# Design review of a minibinder against a DUF1330 domain protein

A threonine at the end of a helix marks this site on the target, a DUF1330 domain-containing protein from Actinomycetes. A 63-residue minibinder covers it with its strands, lays its first helix along a neighbouring target helix, and tucks its C-terminal tail into a hydrophobic pocket.

Target sequence: MTVRLCALLWPHDGKDTELRRYEDAVLPLLTEHGGTLVARETVTRTSPDDPLEIHVLEFRDQAGLDGYLTDPRRLALEDDRVRAIARSQVLRLRA

Starting binder: NEEKKYYKSLKKIVNEIKKLKKEGKMEKKIKRKYDEDEDAFIFVIKLKDGSKIKLKLPYVIQF

Predicted complex (target, then binder):
């Protein structure tokens, strides 16, 4: 069963570049888990309430999503993630 | 709360893997399996001496 997700990502103040760098490092791992980056959009922020990036992700099945969530290569970058990303929100999309 | 439990567990897993890799004690592959009863991922790290370390990560979808 295909899993479609939308991720909204807010950087810490002044950490836009670091957020993009972190995402540049982890998003390529998607394909190893049957995942596809359907869209990666940069928001023209008008306030801190706006996210910087919006991602639409699609996985072939739940096992693919689980693999990405637990990929040790991604998890090893958690310190970078915490320094860059102040908040994230994940929405499940209709397939 | 659940989010604090997730990050605490994640930090422990990352630190343990980093330590074991630095010491040359672990096999390269790390098995991860969802446990329905615990609602968590079970990380299984096989050591070169044949023993295994199991660590739990609460199930959270985070990007």
């Amino acid at each position: 069963m295909t899993v479609r997700l939308c991720a909204l990502l807010w950087p810490h103040d002044g950490k836009d570049t670091e957020l993009r760098r972190y995402e540049d490092a982890v998003l390529p791992l998607l394909t190893e888990h049957g995942g596809t980056l359907v869209a990666r959009e940069t928001v023209t922020r008008t306030s801190p309430d706006d996210p910087l990036e919006i991602h639409v992700l699609e996985f072939r099945d739940q096992a693919g999503l689980d693999g990405y969530l637990t990929d040790p290569r991604r998890l090893a970058l958690e310190d970078d993630r915490v320094r860059a990303i102040a908040r994230s929100q994940v929405l499940r999309l209709r397939a | 709360n659940e989010e604090k439990k997730y990050y605490k567990s994640l930090k422990k897993i990352v630190n343990e893997i980093k330590k074991l890799k630095k010491e040359g004690k672990m096999e390269k592959k790390i098995k991860r399996k969802y446990d329905e009863d615990e609602d968590a991922f079970i990380f299984v790290i096989k050591l070169k001496d044949g023993s295994k370390i199991k660590l739990k990560l609460p199930y959270v979808i985070q990007f």

All structures and binding outcomes here are computed predictions, with no assay behind them. Each variant is compared with the baseline, the best design so far. Substituted residues belong to the binder, and the residues they touch belong to the target.

1. Val14Gln + Gln62Tyr. Helix residue Val14 rests on target Leu75, while Gln62 in the tail meets Arg74 and Arg81. The pair is predicted to be damaging. Gln14 hydrogen-bonds to the Leu75 backbone and Tyr62 keeps the old contacts, but binder Phe63 loses backbone hydrogen bonds to target Arg81 and Ser88, possibly loosening the tail.

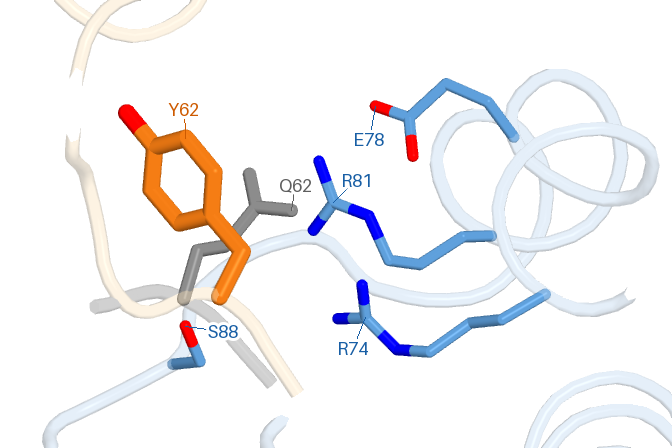
Gln62Tyr near target Arg74 and Arg81, with the old side chain gray, the new orange and target residues blue. Throughout, dashed lines are the polar contacts of just the one model drawn; some don't hold up in repeat predictions, and the text doesn't count them.

2. Phe41Val. This second-strand ring lies against target Asp66 and Thr70. The result is a large predicted loss, with no reliable binding pose. Valine is probably too short to cover the same surface.

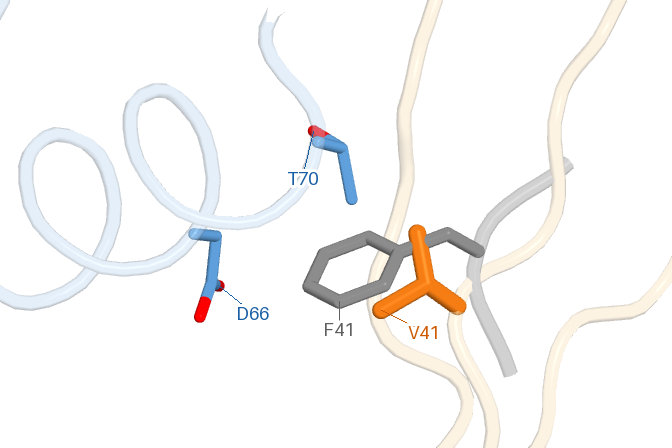
Phe41Val beside target Asp66 and Thr70.

3. Arg32His + Ile61Tyr + Phe63Leu. First-strand Arg32 hydrogen-bonds to target Gly67 and Thr70. In the tail, Ile61 touches Leu69 and Val90, and Phe63 fills the pocket around Leu5, Ala7 and Tyr68. This is a far poorer predicted binder. Its placement is uncertain, and no single substitution can be blamed.

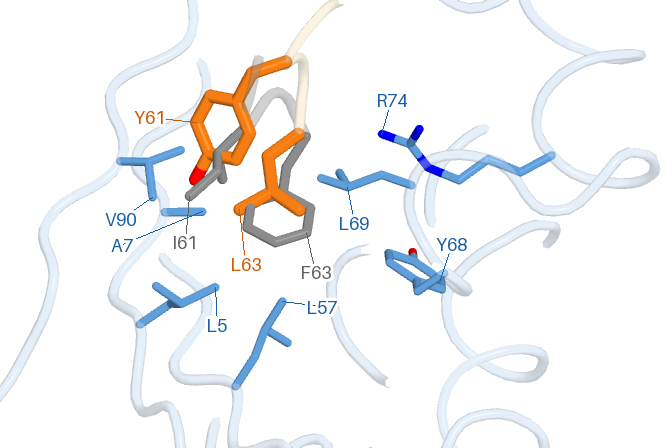
Phe63Leu and Ile61Tyr among target Leu5, Ala7, Tyr68, Leu69 and Val90.

4. Phe43Asp. Phe43, on the second strand, spans target Thr70 and Leu75. The substitution is predicted to be severely damaging, and no convincing complex forms. Burying a carboxylate where a ring covered nonpolar surface is likely costly.

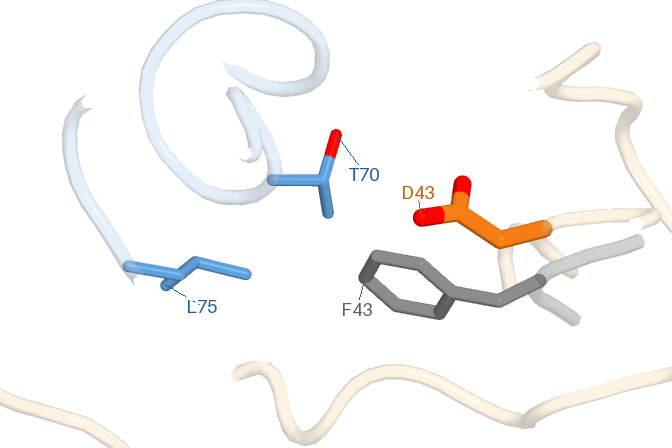
Phe43Asp laid onto the earlier pose, with target Thr70 and Leu75.

5. Leu10Ala. From the helix, Leu10 touches target Leu75 and Glu78. Trimming it is a predicted gain and gives a new baseline. Ala10 keeps Leu75, binder Tyr6 and Tyr7 now reach Glu78, and Tyr7 hydrogen-bonds to Asp79. The smaller side chain may let the helix settle closer.

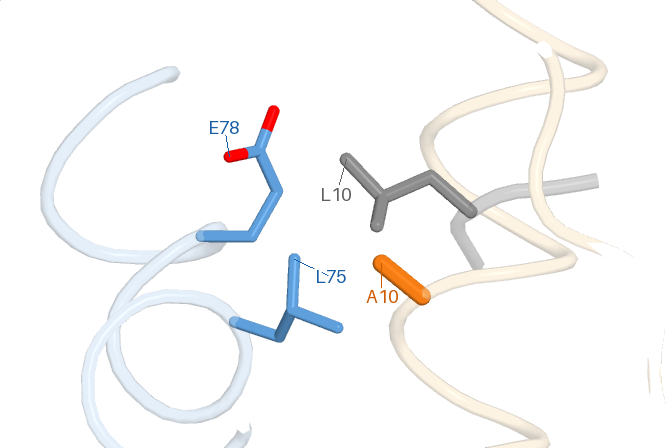
Leu10Ala beside target Leu75 and Glu78.

6. Ile17Leu + Arg32Phe. Helix residue Ile17 touches target Pro72, and Arg32 hydrogen-bonds to Thr70. A large predicted loss follows, leaving the pose unresolved. Phenylalanine cannot supply arginine's hydrogen bonds, though the helix substitution may also contribute.

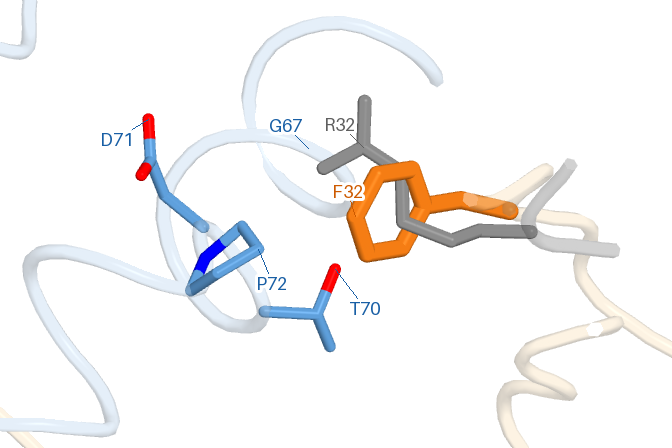
Arg32Phe near target Gly67, Thr70 and Pro72.

7. Tyr7Arg + Phe63Ile. Tyr7 lies on target Glu78, Asp79 and Val82, while Phe63 occupies the pocket. The pair is predicted to be advantageous and is carried forward. Arg7 forms a salt bridge with Asp79, despite nearby target Arg83. Ile63 touches less of the pocket, keeping target Ala7 and Leu57. Charge pairing may explain the gain, but neither substitution is tested alone.

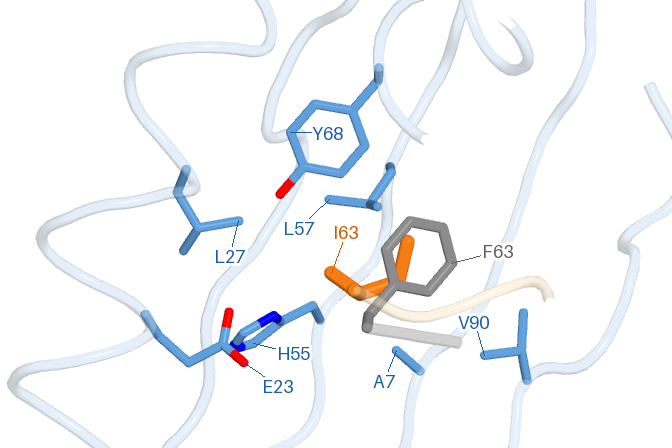
Phe63Ile among target Ala7, Leu57, Tyr68 and Val90.

8. Phe43Asp + Val60Asn. Phe43 sits on target Thr70, and tail residue Val60 only grazes Leu69. The variant is a much poorer predicted binder, with no dependable pose. Aspartate alone had this effect earlier, so little is learned about Asn60.

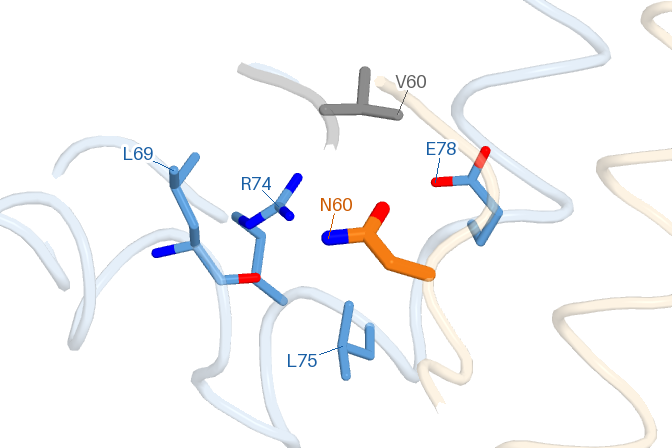
Val60Asn laid onto the earlier pose, near target Leu69 and Arg74.

9. Phe41Leu + Phe43Leu + Tyr59Leu. The phenylalanines together cover target Asp66, Leu69 and Thr70, and Tyr59 in the tail brushes target Gln62, Leu69 and Arg92. The predicted loss is large. Leu41 misses Leu69, Leu59 makes no lasting contact, and binder Arg7 loses its salt bridge. Hydrophobicity alone may not replace broad aromatic surfaces.

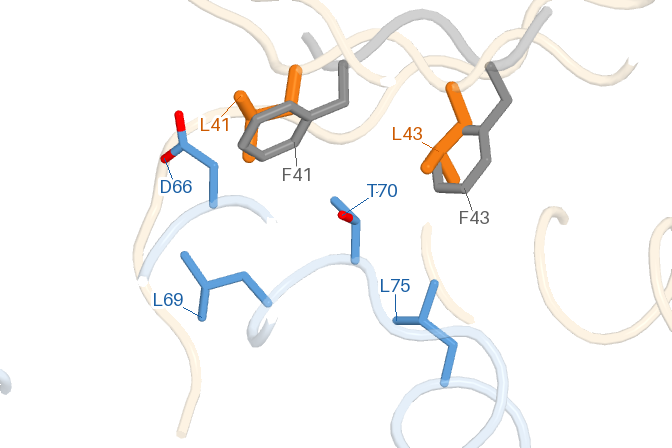
Phe41Leu and Phe43Leu against target Asp66, Leu69, Thr70 and Leu75.

10. Arg7His. Arg7 pairs with target Asp79 and touches Glu78 and Val82. Histidine is predicted to be tolerated, with no clear change, so the baseline keeps arginine. His7 retains the packing and hydrogen-bonds to Asp79, suggesting that a salt bridge is optional here.

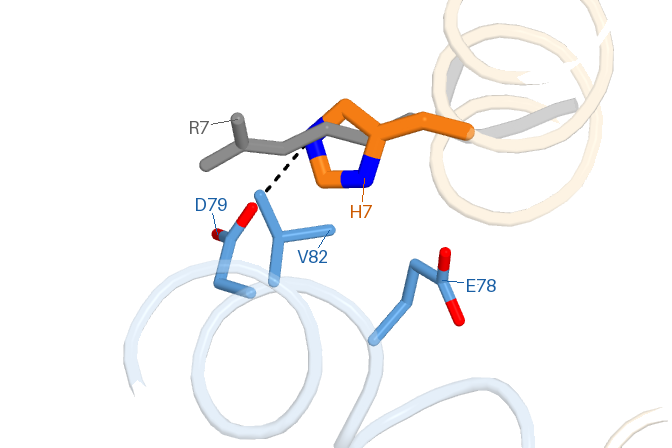
Arg7His beside target Glu78, Asp79 and Val82.

11. Val60Met + Ile61Leu + Gln62Asn. Val60 skims target Leu69, Ile61 touches Val90, and Gln62 meets Glu78 and Arg81. This better predicted binder becomes the baseline. Leu61 adds Leu65 and Leu69, Asn62 hydrogen-bonds to Arg74 through both backbone and side chain, and binder Ile63 reaches Leu5 and Tyr68. Met60 stays peripheral, so a closer fit at positions 61 and 62 is the likelier cause.

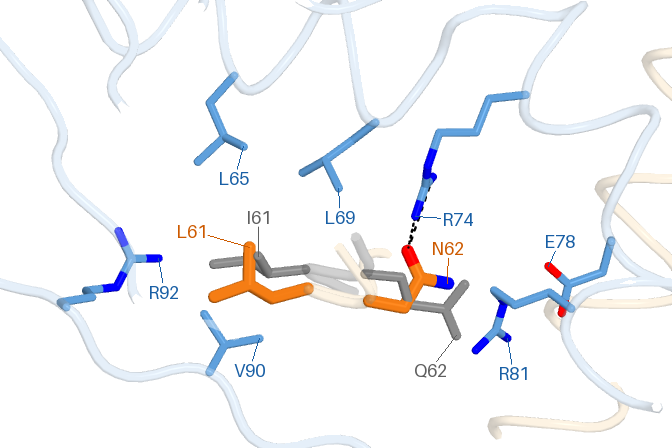
Gln62Asn and Ile61Leu with target Leu65, Leu69, Arg74 and Val90.

12. Tyr6Leu + Phe43Tyr. Tyr6 leans on target Glu78, and Phe43 on Thr70 and Leu75. Together they are predicted to be strongly damaging. Leu6 falls out of steady contact, while Tyr43 trades Leu75 for Pro72 and hydrogen-bonds to the Thr70 backbone. Binder Arg32 loses its own bond there, perhaps displaced by the new hydroxyl.

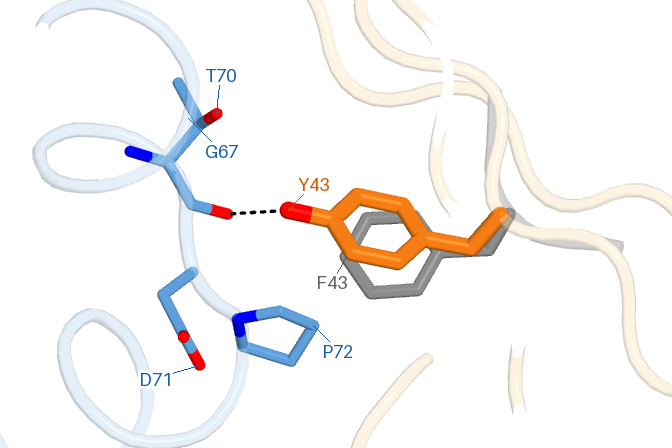
Phe43Tyr near target Thr70 and Pro72, with the old binder laid onto the new pose.

13. Ala10Tyr + Val14Leu + Phe41Met. Ala10 and Val14 share target Leu75, while Phe41 covers Asp66, Leu69 and Thr70. The outcome is a predicted loss. Tyr10 bonds to Asp79 and Leu14 reaches Pro72, but Met41 misses Leu69 and binder Arg7 leaves Glu78 and Val82. The added bulk may prop the helix away.

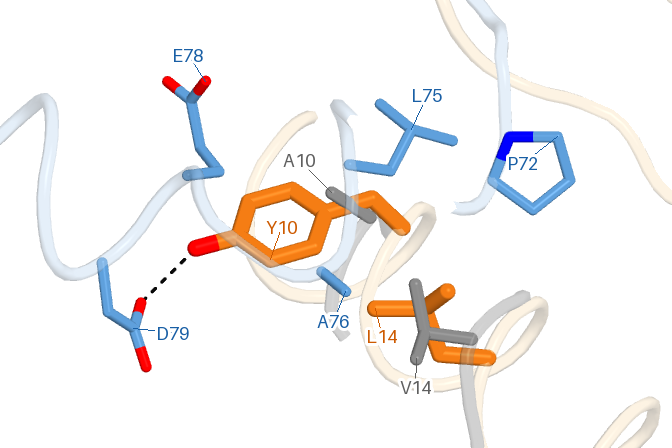
Val14Leu and Ala10Tyr along target Pro72, Leu75 and Asp79.

14. Tyr6Pro + Leu61Glu + Asn62His. Tyr6 touches target Glu78, Leu61 nestles among Leu65, Leu69 and Val90, and Asn62 bonds to Arg74. A far poorer predicted binder results. Pro6 shifts to Asp79 and Val82, Glu61 only grazes Val90, and His62 lacks the side-chain bond. A charge facing the hydrophobic patch is one plausible cause.

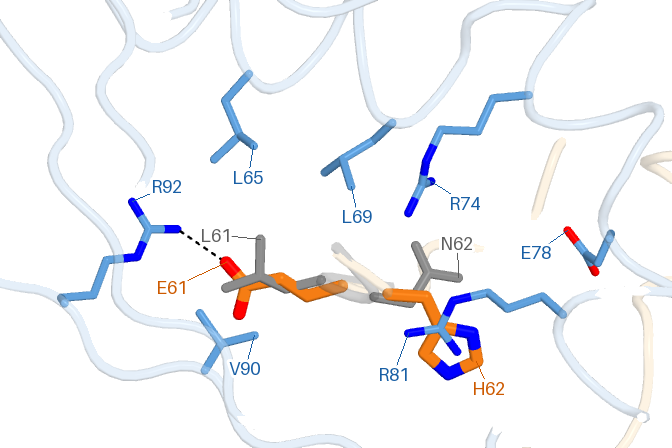
Asn62His and Leu61Glu near target Leu65, Leu69, Arg74 and Val90.

15. Arg32Tyr + Phe41Leu + Phe43Leu. The original strand residues converge on target Thr70. Replacing them is predicted to be damaging. All still touch Thr70, but Tyr32 makes no hydrogen bond to it and Leu43 misses Leu75. The tail also loses contact with target Leu69 and Ala7, suggesting that the strands help position it.

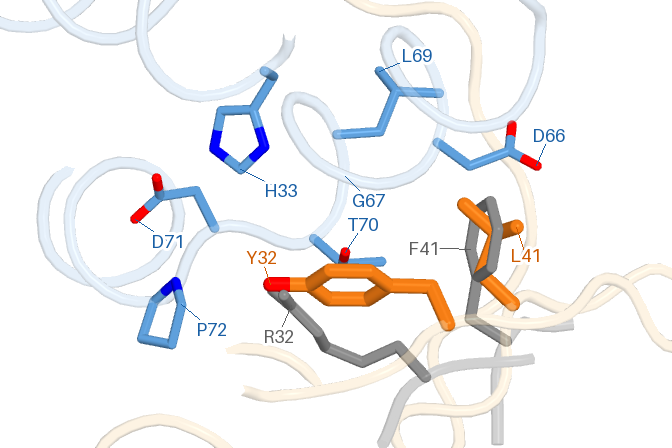
Arg32Tyr and Phe41Leu beside target Asp66, Gly67, Leu69 and Thr70.

16. Lys11Glu + Ile17Arg + Phe41Lys. On the helix, Lys11 forms a salt bridge with target Asp79 and Ile17 meets Pro72, while Phe41 lies over Leu69 and Thr70. The combination brings a large predicted loss and no trustworthy pose. Repulsion from Asp79 and charges at packing positions could both contribute.

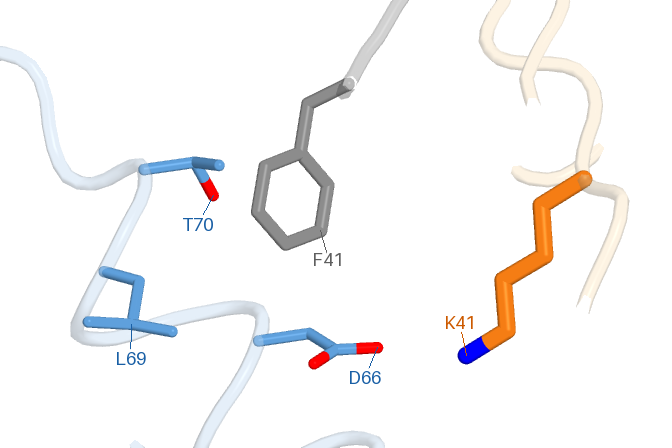
Phe41Lys laid onto the earlier pose, with target Asp66, Leu69 and Thr70.

17. Arg7Pro + Leu57Arg. Arg7 rests on target Glu78 and Val82, and the binder's third-strand Leu57 on Leu75. The pair is predicted to be very damaging. Arg57 keeps Leu75 and adds a salt bridge to Glu78, but Pro7 hardly reaches the target and binder Tyr6 loses Glu78. Proline may distort the helix.

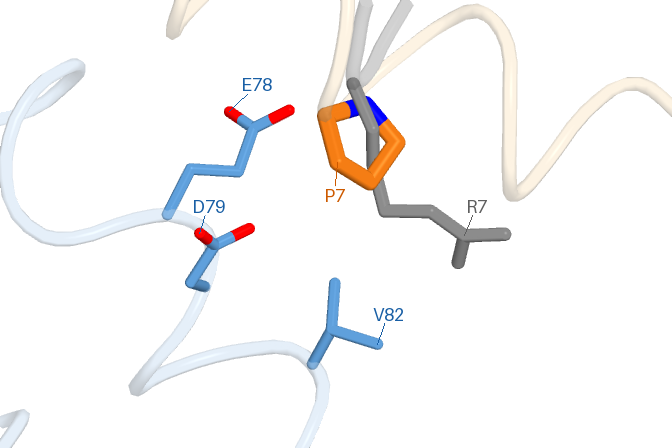
Arg7Pro beside target Glu78, Asp79 and Val82.

18. Tyr59His + Leu61His. Tyr59 touches target Leu69 and bonds to Arg92, while Leu61 covers Leu65, Leu69 and Val90. This is a poorer predicted binder. Neither histidine holds a contact, and binder Asn62 moves from Arg74 to Ser88, Gln89 and Val90. The polar rings seem ill suited to this hydrophobic patch.

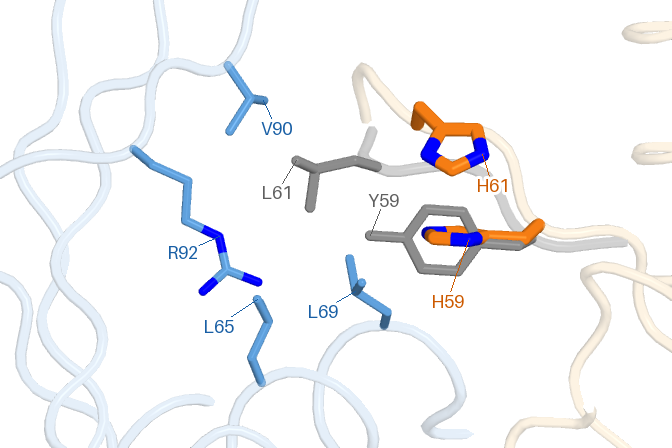
Leu61His and Tyr59His near target Leu65, Leu69, Val90 and Arg92.

19. Tyr6Ala + Leu61Phe + Ile63Ala. Tyr6 meets target Glu78, Leu61 sits on the Leu69 patch, and Ile63 fills the pocket. The predicted loss is large, and the binder cannot be placed with confidence. An underfilled pocket, crowding at position 61 or lost helix packing could each be responsible.

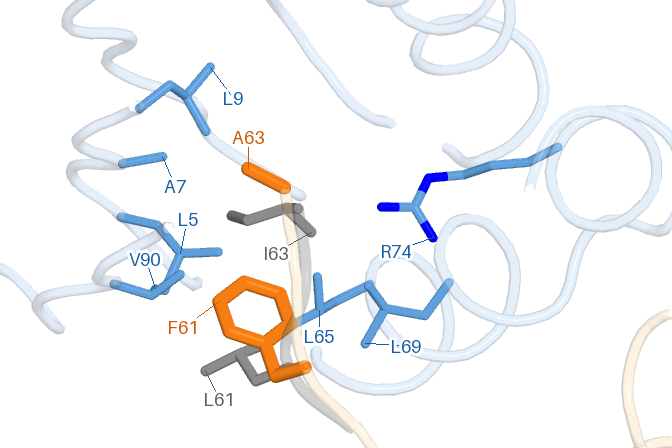
Ile63Ala and Leu61Phe among target Leu5, Ala7, Leu65, Leu69 and Val90.

The best design overall is variant 11, a far better predicted binder than the start, with a confidently modelled interface. It carries Tyr7Arg + Leu10Ala + Val60Met + Ile61Leu + Gln62Asn + Phe63Ile.

Final binder: NEEKKYRKSAKKIVNEIKKLKKEGKMEKKIKRKYDEDEDAFIFVIKLKDGSKIKLKLPYMLNI

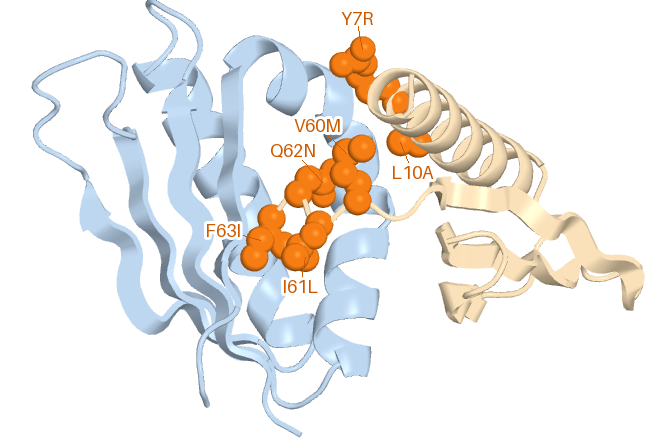
The final complex, with the target pale blue, the binder pale orange and side chains that differ from the start as orange spheres.

Around target Thr70, the predictions favor phenylalanine at binder positions 41 and 43, with Arg32 as a hydrogen-bond donor. Single substitutions support the two rings, whereas Arg32 is only changed in combinations. In the tail, they favor Tyr59 and Leu61 on the target's Leu69 patch, Asn62 bonding to target Arg74, and a substantial hydrophobic residue such as Ile63 in the pocket. Along the helix, they favor a small residue at position 10 against target Leu75, and accept arginine or histidine at position 7 beside target Glu78 and Asp79.

The clearest things to avoid are shrinking position 41 and putting an acid at 43. Combined substitutions also argue against helix prolines and polar residues at 61. A new hydrogen bond or salt bridge is no guarantee of a predicted gain when existing packing is lost with it.